# A nanobody against a tetratricopeptide repeat protein

The starting design was a nanobody (VHH) whose three binding loops lay across a largely helical surface of a tetratricopeptide repeat protein. None of the binders was made or assayed; all structures and outcomes were computed.

Target sequence: MYQESLKISKELGDRSGIVRTLWQMGQIFQEKGNYKEALRCYHNASAIFYELDLPYKDLAGRLIAALKEEIGDALFDKYYEEVTADE

Starting nanobody: QVQLVQSGGGLVQAGGSLRLSCAASVRSFGLIPIGWYRQAPGKQRELVADIVGRSNTRYADSGKGRFTISRDNAKNTVYLQMNRLKPEDTAVYYCHAVDLSRDIHEAWGQGTQVTVSS

Predicted starting complex, target first:
């Protein structure tokens, strides 16, 4: 279960495991049409990529851009504000 | 780990076309980031094109307008259509993906030679 895997990774401080789980969850949310939660996953994964200076850090950005293309600027901007406000 | 099996390639005259294929075995449920690099003799490996998610494509300037990347999700296969080939396109072409199933790391296909004669 992805939620349980994420919890375990957080408890162990496994930042690589957190990024992997968020990436996979985000793609599942997007396929199911839950675009707000997909964006939350990709945004959080991107932050960890930059914090740790991991290779492929621009990849999360490309998924976020692809999501924006899929749902349009207005809905994307709404969800982005909601996701970042919840932080 | 993801396995990448390439097909296509070969010898073609300048101006001709080739289509490269790369079939991926994947364990994750999401669409993997996948694309093509090439390496000519004496040069570093360089991006040709990649696709992220459903439709986010990126092309190197050297092939823009001549090369098209596409993805068939039912066959878990990515294609590179190369048109109006030039001798400078001669290289070994490699399929590349980011494997997300364990640690984030690269996976590479075996490589295929494309030779464009003048």
């Amino acid at each position: 279960m992805y939620q349980e895997s994420l919890k375990i990774s957080k408890e162990l401080g496994d930042r690589s495991g957190i990024v992997r789980t968020l990436w996979q969850m985000g793609q599942i949310f997007q396929e199911k049409g839950n675009y707000k939660e997909a964006l939350r996953c990709y945004h959080n994964a991107s932050a960890i990529f930059y914090e740790l200076d991991l290779p492929y850090k621009d990849l999360a950005g490309r998924l976020i851009a692809a999501l924006k293309e899929e749902i349009g600027d207005a809905l994307f901007d709404k969800y982005y504000e909601e996701v970042t406000a919840d932080e | 780990q993801v396995q990448l099996v390439q097909s296509g390639g070969g010898l073609v005259q300048a101006g001709g076309s080739l289509r490269l294929s790369c079939a991926a075995s994947v364990r994750s449920f999401g669409l993997i980031p996948i694309g093509w690099y090439r390496q000519a003799p004496g040069k570093q490996r360089e991006l040709v094109a990649d696709i992220v998610g459903r439709s986010n494509t990126r092309y190197a300037d050297s092939g823009k307008g001549r090369f098209t990347i596409s993805r068939d999700n039912a066959k878990n296969t990515v294609y590179l259509q190369m048109n109006r080939l030039k001798p400078e396109d001669t290289a070994v072409y490699y399929c590349h993906a980011v494997d997300l199933s364990r640690d984030i790391h690269e996976a590479w296909g075996q490589g295929t030679q494309v030779t464009v004669s003048s």

Numbering is sequential along each chain and follows no antibody scheme. In CDR1, P33 rested on target L59. In CDR2, D50, V52, N56 and R58 surrounded target R62, while R54 formed salt bridges with target E31 and E70. CDR3 met the target's aromatic residues, with L100 against W23, I104 against F49, and V98 and E106 against Y56. Each round mutated the best design so far, called the parent.

## Round 1: S101A

In CDR3, S101 only grazed target R20. Compared with the parent, the S101A variant was predicted to bind far better, and it became the new parent.

Alanine settled against target Q24 and the pose shifted. CDR2 lost some contacts, but in CDR1, R27 and S28 gained polar bonds to target E31, and L31 reached target Q30. Removing the hydroxyl probably allowed a close fit without burying an unpaired polar group.

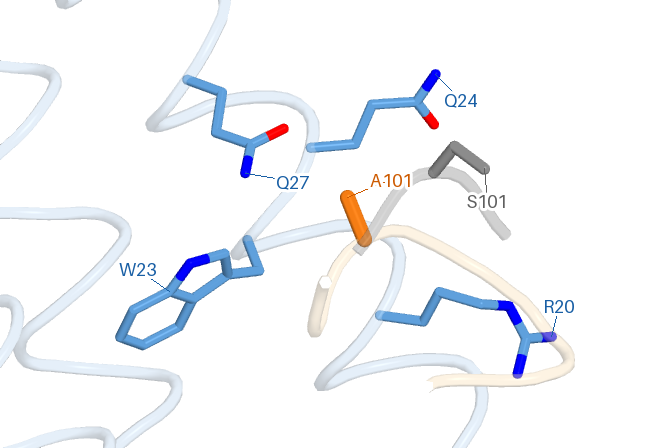
S101A near target R20, W23, Q24 and Q27, with the parent laid onto the new pose (old side chain gray, new one orange, target residues blue). Only one of the repeated predictions is pictured each time, with dashes for its possible hydrogen bonds; a bond that most other predictions lack is treated as absent in the text.

## Round 2: E106M

E106 in CDR3 lay against target Y56 and hydrogen-bonded to it. The binder bearing E106M was modelled as engaging the target less tightly than the parent, and was dropped.

Methionine scarcely reached the tyrosine and could not replace the hydrogen bond. That loss, along with the bond from binder D99 to target Q27, may have outweighed the bonds gained elsewhere.

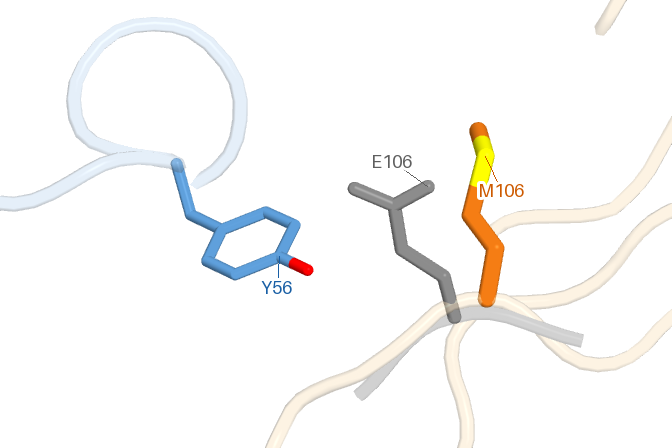
E106M beside target Y56.

## Round 3: A101Y

Binder A101 sat against target Q24. Under A101Y, the predicted interaction was strongly disfavoured, so alanine stayed.

Tyrosine only brushed target Q24, and the CDR1 contacts gained in round 1 disappeared. The ring was probably too large for the seating that alanine permitted.

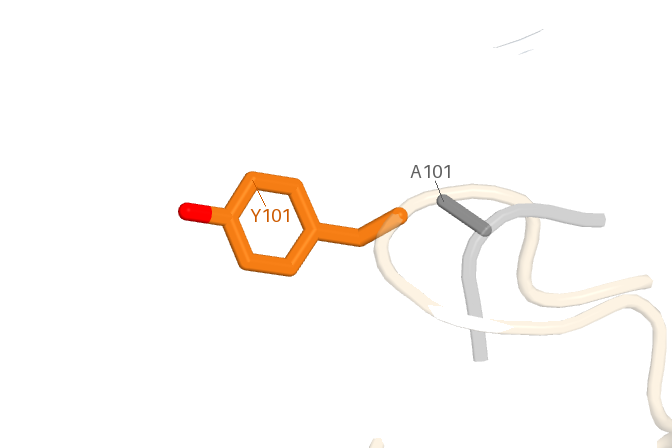
A101Y with the parent laid onto the new pose and no target residue near enough to draw.

## Round 4: V52Y

V52 in CDR2 nestled against target R62 and L63. When V52Y was introduced, computed binding went down sharply, and the parent was kept.

The variant could not be placed reliably on the target. Crowding by the large ring was a plausible cause, though there were no dependable contacts to confirm it.

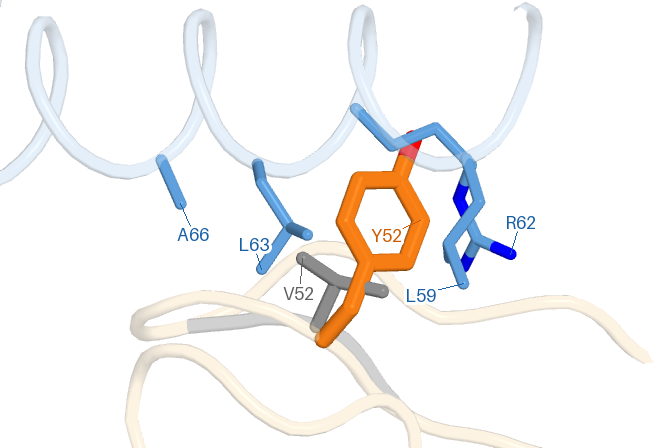
V52Y laid onto the parent's pose, among target L59, R62, L63 and A66.

## Round 5: V52F

The same valine, against target R62 and L63, was changed to phenylalanine. The predicted binding of V52F was judged far worse than the parent's, and valine remained.

Again no trustworthy pose emerged. Since phenylalanine lacks tyrosine's hydroxyl, aromatic bulk was the likelier problem in both rounds.

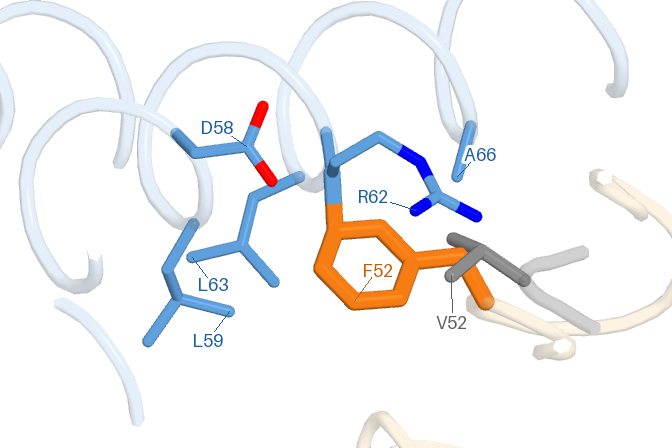
V52F with target D58, L59, R62, L63 and A66.

## Round 6: H105P

H105 in CDR3 leaned on target Y56. The binder bearing H105P was predicted to engage the target more tightly, and became the parent.

Proline touched the same tyrosine, so the contacts alone did not explain the gain. Its ring may have steadied the loop while offering a nonpolar face to the aromatic side chain.

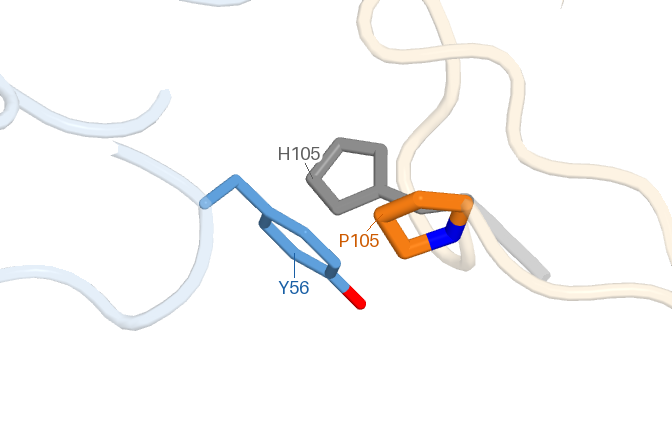
H105P beside target Y56.

## Round 7: D103E

D103 in CDR3 lay against target R20 and formed a salt bridge with it. Under D103E, the modelled interaction was essentially unaffected, and the parent stood.

The longer glutamate kept the packing but lost the salt bridge, suggesting that this ion pair contributed little overall.

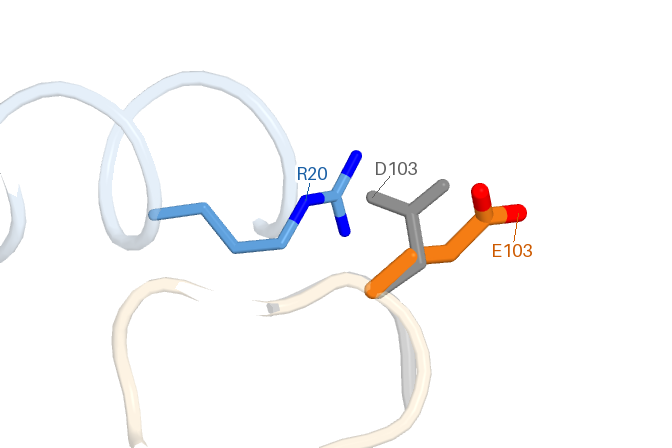
D103E beside target R20.

## Round 8: L100F

L100 in CDR3 sat among target W23, F49 and Y56. With L100F in place, predicted binding stayed about level, so leucine was retained.

Phenylalanine also reached target L59, A60 and L63, but binder V98 lost touch with target Y56. This hydrophobic patch apparently accommodated a larger residue without rewarding it.

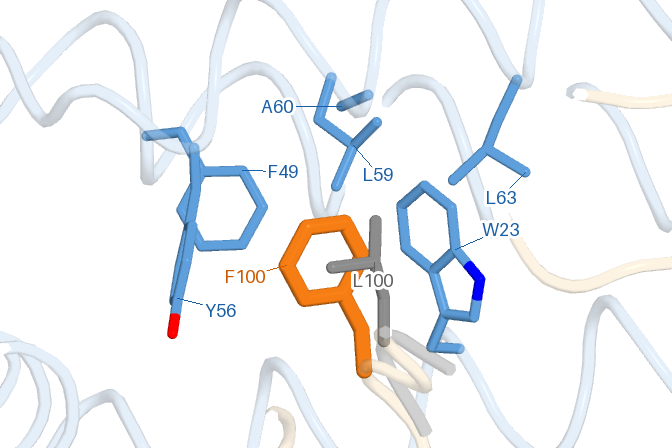
L100F among target W23, F49, Y56, L59, A60 and L63.

## Round 9: L31M

L31 in CDR1 lay along target Q27, Q30 and E31. The computed binding of L31M was judged roughly equivalent to the parent's, and the mutation was not kept.

Methionine held target Q27 and Q30 but left E31, which also lost its hydrogen bond to binder S28. Either aliphatic chain seemed adequate on this polar stretch of helix.

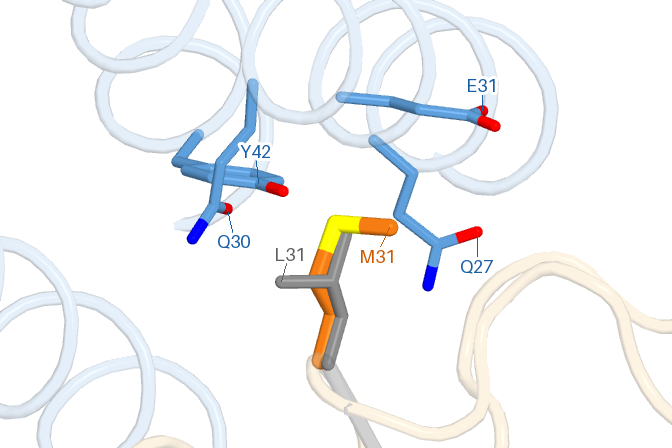
L31M with target Q27, Q30, E31 and Y42.

## Round 10: P33I/R58Q/L100M

Binder P33 touched target L59 and L63, binder R58 lay near the like charge of target R62, and binder L100 occupied the aromatic patch. The triple mutant was expected to engage the target less tightly than the parent, and was set aside.

Isoleucine kept proline's partners, glutamine only skimmed target R62, and methionine added target L59 and L63. Extra packing and the removal of a like charge did not account for a decline, and no single mutation could be blamed.

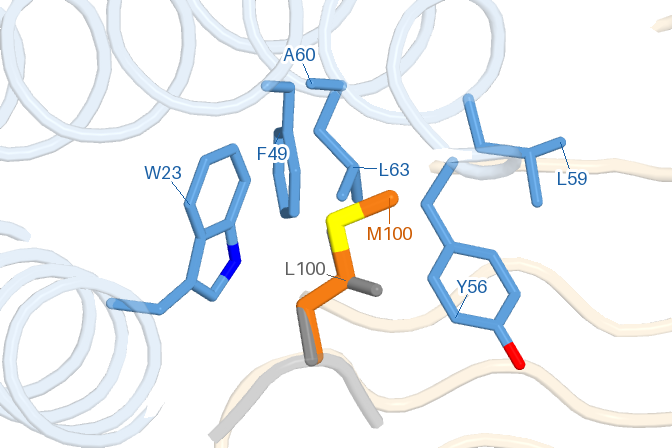
L100M among target W23, F49, Y56, L59, A60 and L63.

## Round 11: S55T

S55 in CDR2 hydrogen-bonded to target E69. Under S55T, the predicted interaction was about the same, and serine stayed.

Threonine preserved the bond, and its extra methyl group appeared to matter little.

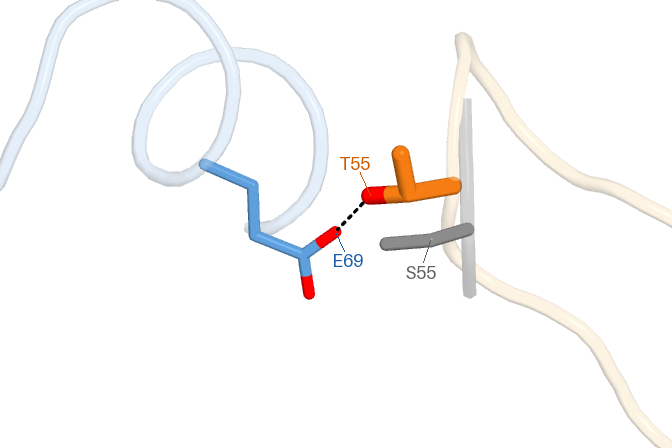
S55T beside target E69.

## Round 12: V98I/L100F/A101M

In CDR3, V98 touched target Y56 and L59, L100 lay in the aromatic patch, and A101 met target Q24. When all three were mutated, computed binding fell steeply, and the parent was kept.

The new residues retained those partners, but binder R27, P33 and D99 lost their links to target E31, L63 and Q27, respectively. L100F alone had been neutral. Bulk at position 101 was a suspect, as in round 3, although V98I or the combination could also have been responsible.

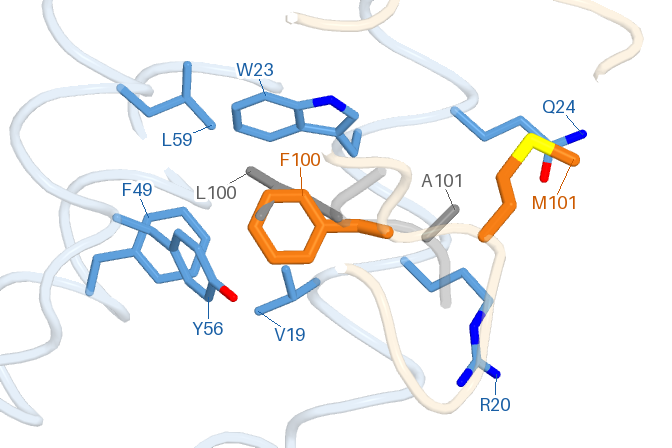
L100F and A101M near target V19, R20, W23, Q24, F49, Y56 and L59, with the parent laid onto the new pose.

## Round 13: P33L/I34V/D103E

Binder P33 rested on target L59 and L63, its CDR1 neighbour I34 had no lasting target contact, and binder D103 paired with target R20. The triple mutant's predicted binding was judged better than the parent's, and all three mutations were carried forward.

Leucine touched only target L59, valine stayed off the interface, and glutamate met target R20 without a salt bridge. Binder L100 gained target L59 and A60, and binder A101 gained target W23, though binder E106 lost its hydrogen bond. Since D103E alone had been neutral, the CDR1 pair may have helped CDR3 settle, but neither member was isolated.

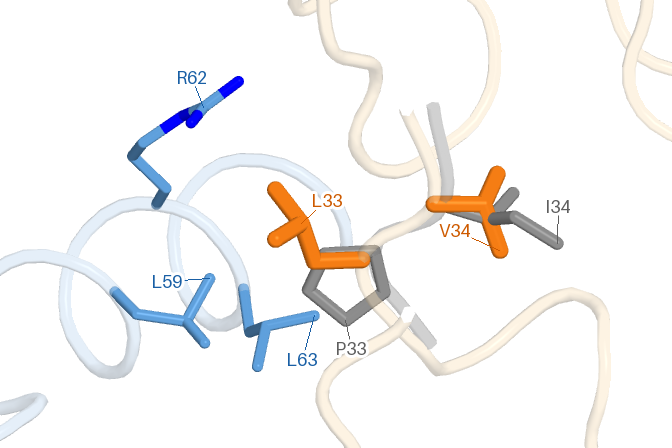
P33L and I34V with target L59, R62 and L63.

## Round 14: P105I

Binder P105 lay against target Y56. The binder bearing P105I was modelled as engaging the target far less tightly than the parent, so proline stayed.

Isoleucine found no stable contact, and the nanobody adopted a different pose. Together with round 6, this suggested that proline's backbone constraint mattered more than hydrophobicity alone.

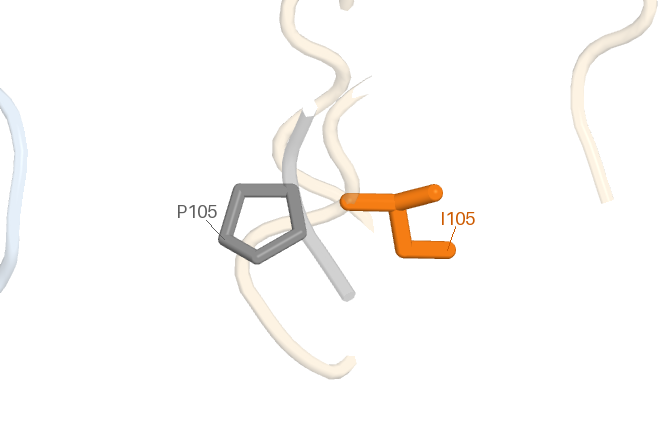
P105I with the parent laid onto the new pose and no target residue within drawing range.

## Round 15: R27K

R27 in CDR1 formed a salt bridge with target E31. Under R27K, the computed interaction was largely unaffected, and arginine was retained.

Lysine hardly reached target E31, while binder E106 regained its hydrogen bond to target Y56. The salt bridge was apparently dispensable or its loss was offset.

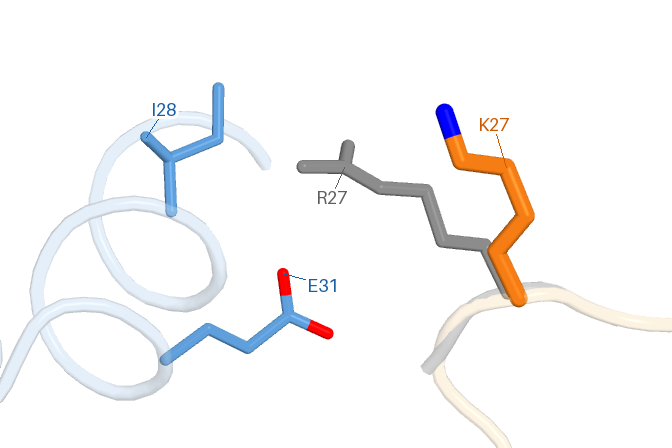
R27K near target I28 and E31.

## Round 16: N56H

N56 in CDR2 hydrogen-bonded to target R62 through both backbone and side chain. With N56H, predicted binding stayed roughly where it was, and the parent stood.

Histidine kept the backbone bond and rested on target A65 and A66. That packing may have balanced the loss of the side-chain bond and of the salt bridge from binder R27.

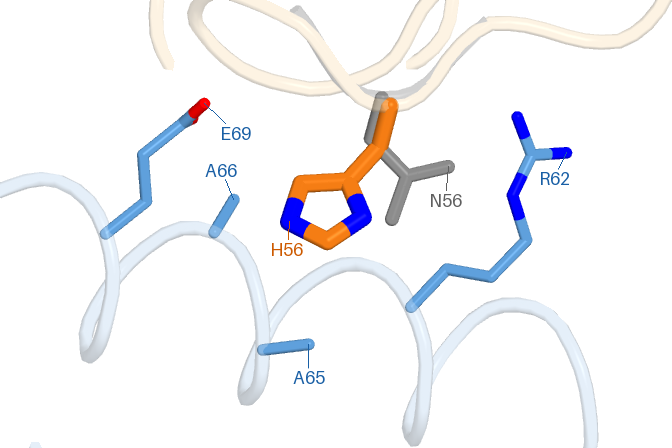
N56H with target R62, A65, A66 and E69.

## Round 17: I51W/V98I/E103Q

I51 in CDR2 grazed target R62; in CDR3, V98 touched target Y56 and L59, and E103 lay against target R20. The triple mutant's modelled binding was judged far worse than the parent's, and it was discarded.

Tryptophan made no lasting contact, isoleucine kept valine's partners, and glutamine only brushed target R20. Binder S28 lost its bond to target E31. Tryptophan may have distorted CDR2, or the lost negative charge may have mattered. V98I, shared with round 12, was also suspect but never tried alone.

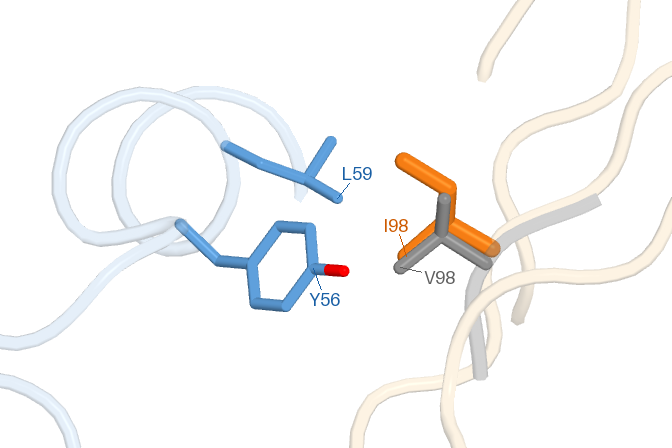
V98I beside target Y56 and L59.

## Round 18: G53R

G53 in CDR2 made only glancing contact with target A66 and E69. The binder bearing G53R was predicted to engage the target less tightly than the parent, and glycine stayed.

Arginine lay against target A66 and formed a salt bridge with target E70, gains that left the decline unexplained. The loop may have needed glycine's backbone freedom.

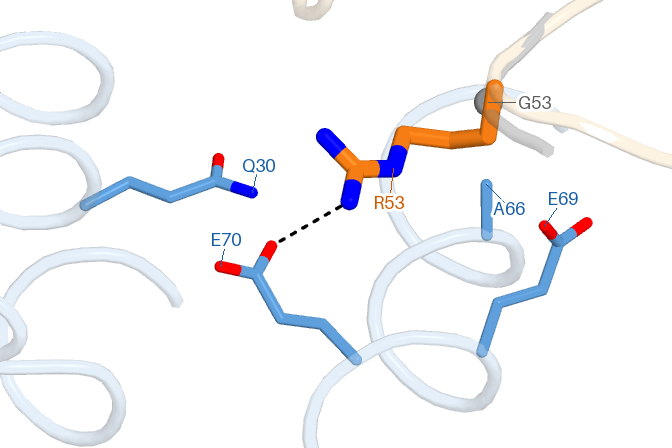
G53R with target Q30, A66, E69 and E70.

## The final design and what the predictions favoured

The best design came from round 13. It carried P33L/I34V/S101A/D103E/H105P and was predicted, with a confidently modelled interface, to bind far better than the start.

Final nanobody: QVQLVQSGGGLVQAGGSLRLSCAASVRSFGLILVGWYRQAPGKQRELVADIVGRSNTRYADSGKGRFTISRDNAKNTVYLQMNRLKPEDTAVYYCHAVDLAREIPEAWGQGTQVTVSS

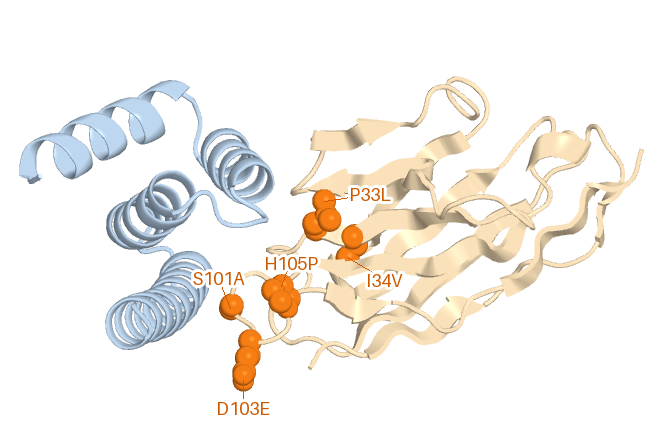
The final complex, with the target pale blue, the binder pale orange and side chains that differ from the start as orange spheres.

The predictions favoured a closely fitted hydrophobic centre. In CDR3, this meant leucine or phenylalanine at 100 against target W23, F49 and Y56, a small nonpolar alanine at 101 against target W23 and Q24, and proline at 105 against target Y56. Compact V52 suited target R62 and L63, while binder V98 and L33, the latter introduced alongside V34 and E103, covered target L59.

Polar contacts surrounded this centre: binder R27 and S28 met target E31, binder D50 and N56 met target R62, binder S55 met target E69, and binder D99 met target Q27. Modest substitutions at binder positions 27, 31, 55, 56 and 103 left predicted binding about level.

The binder changes to avoid were aromatic rings at 52, bulk at 101, replacement of P105, arginine at 53 and methionine at 106. Added contacts alone were a poor guide, and the predictions favoured side chains that seemed to let all three loops sit on the target together.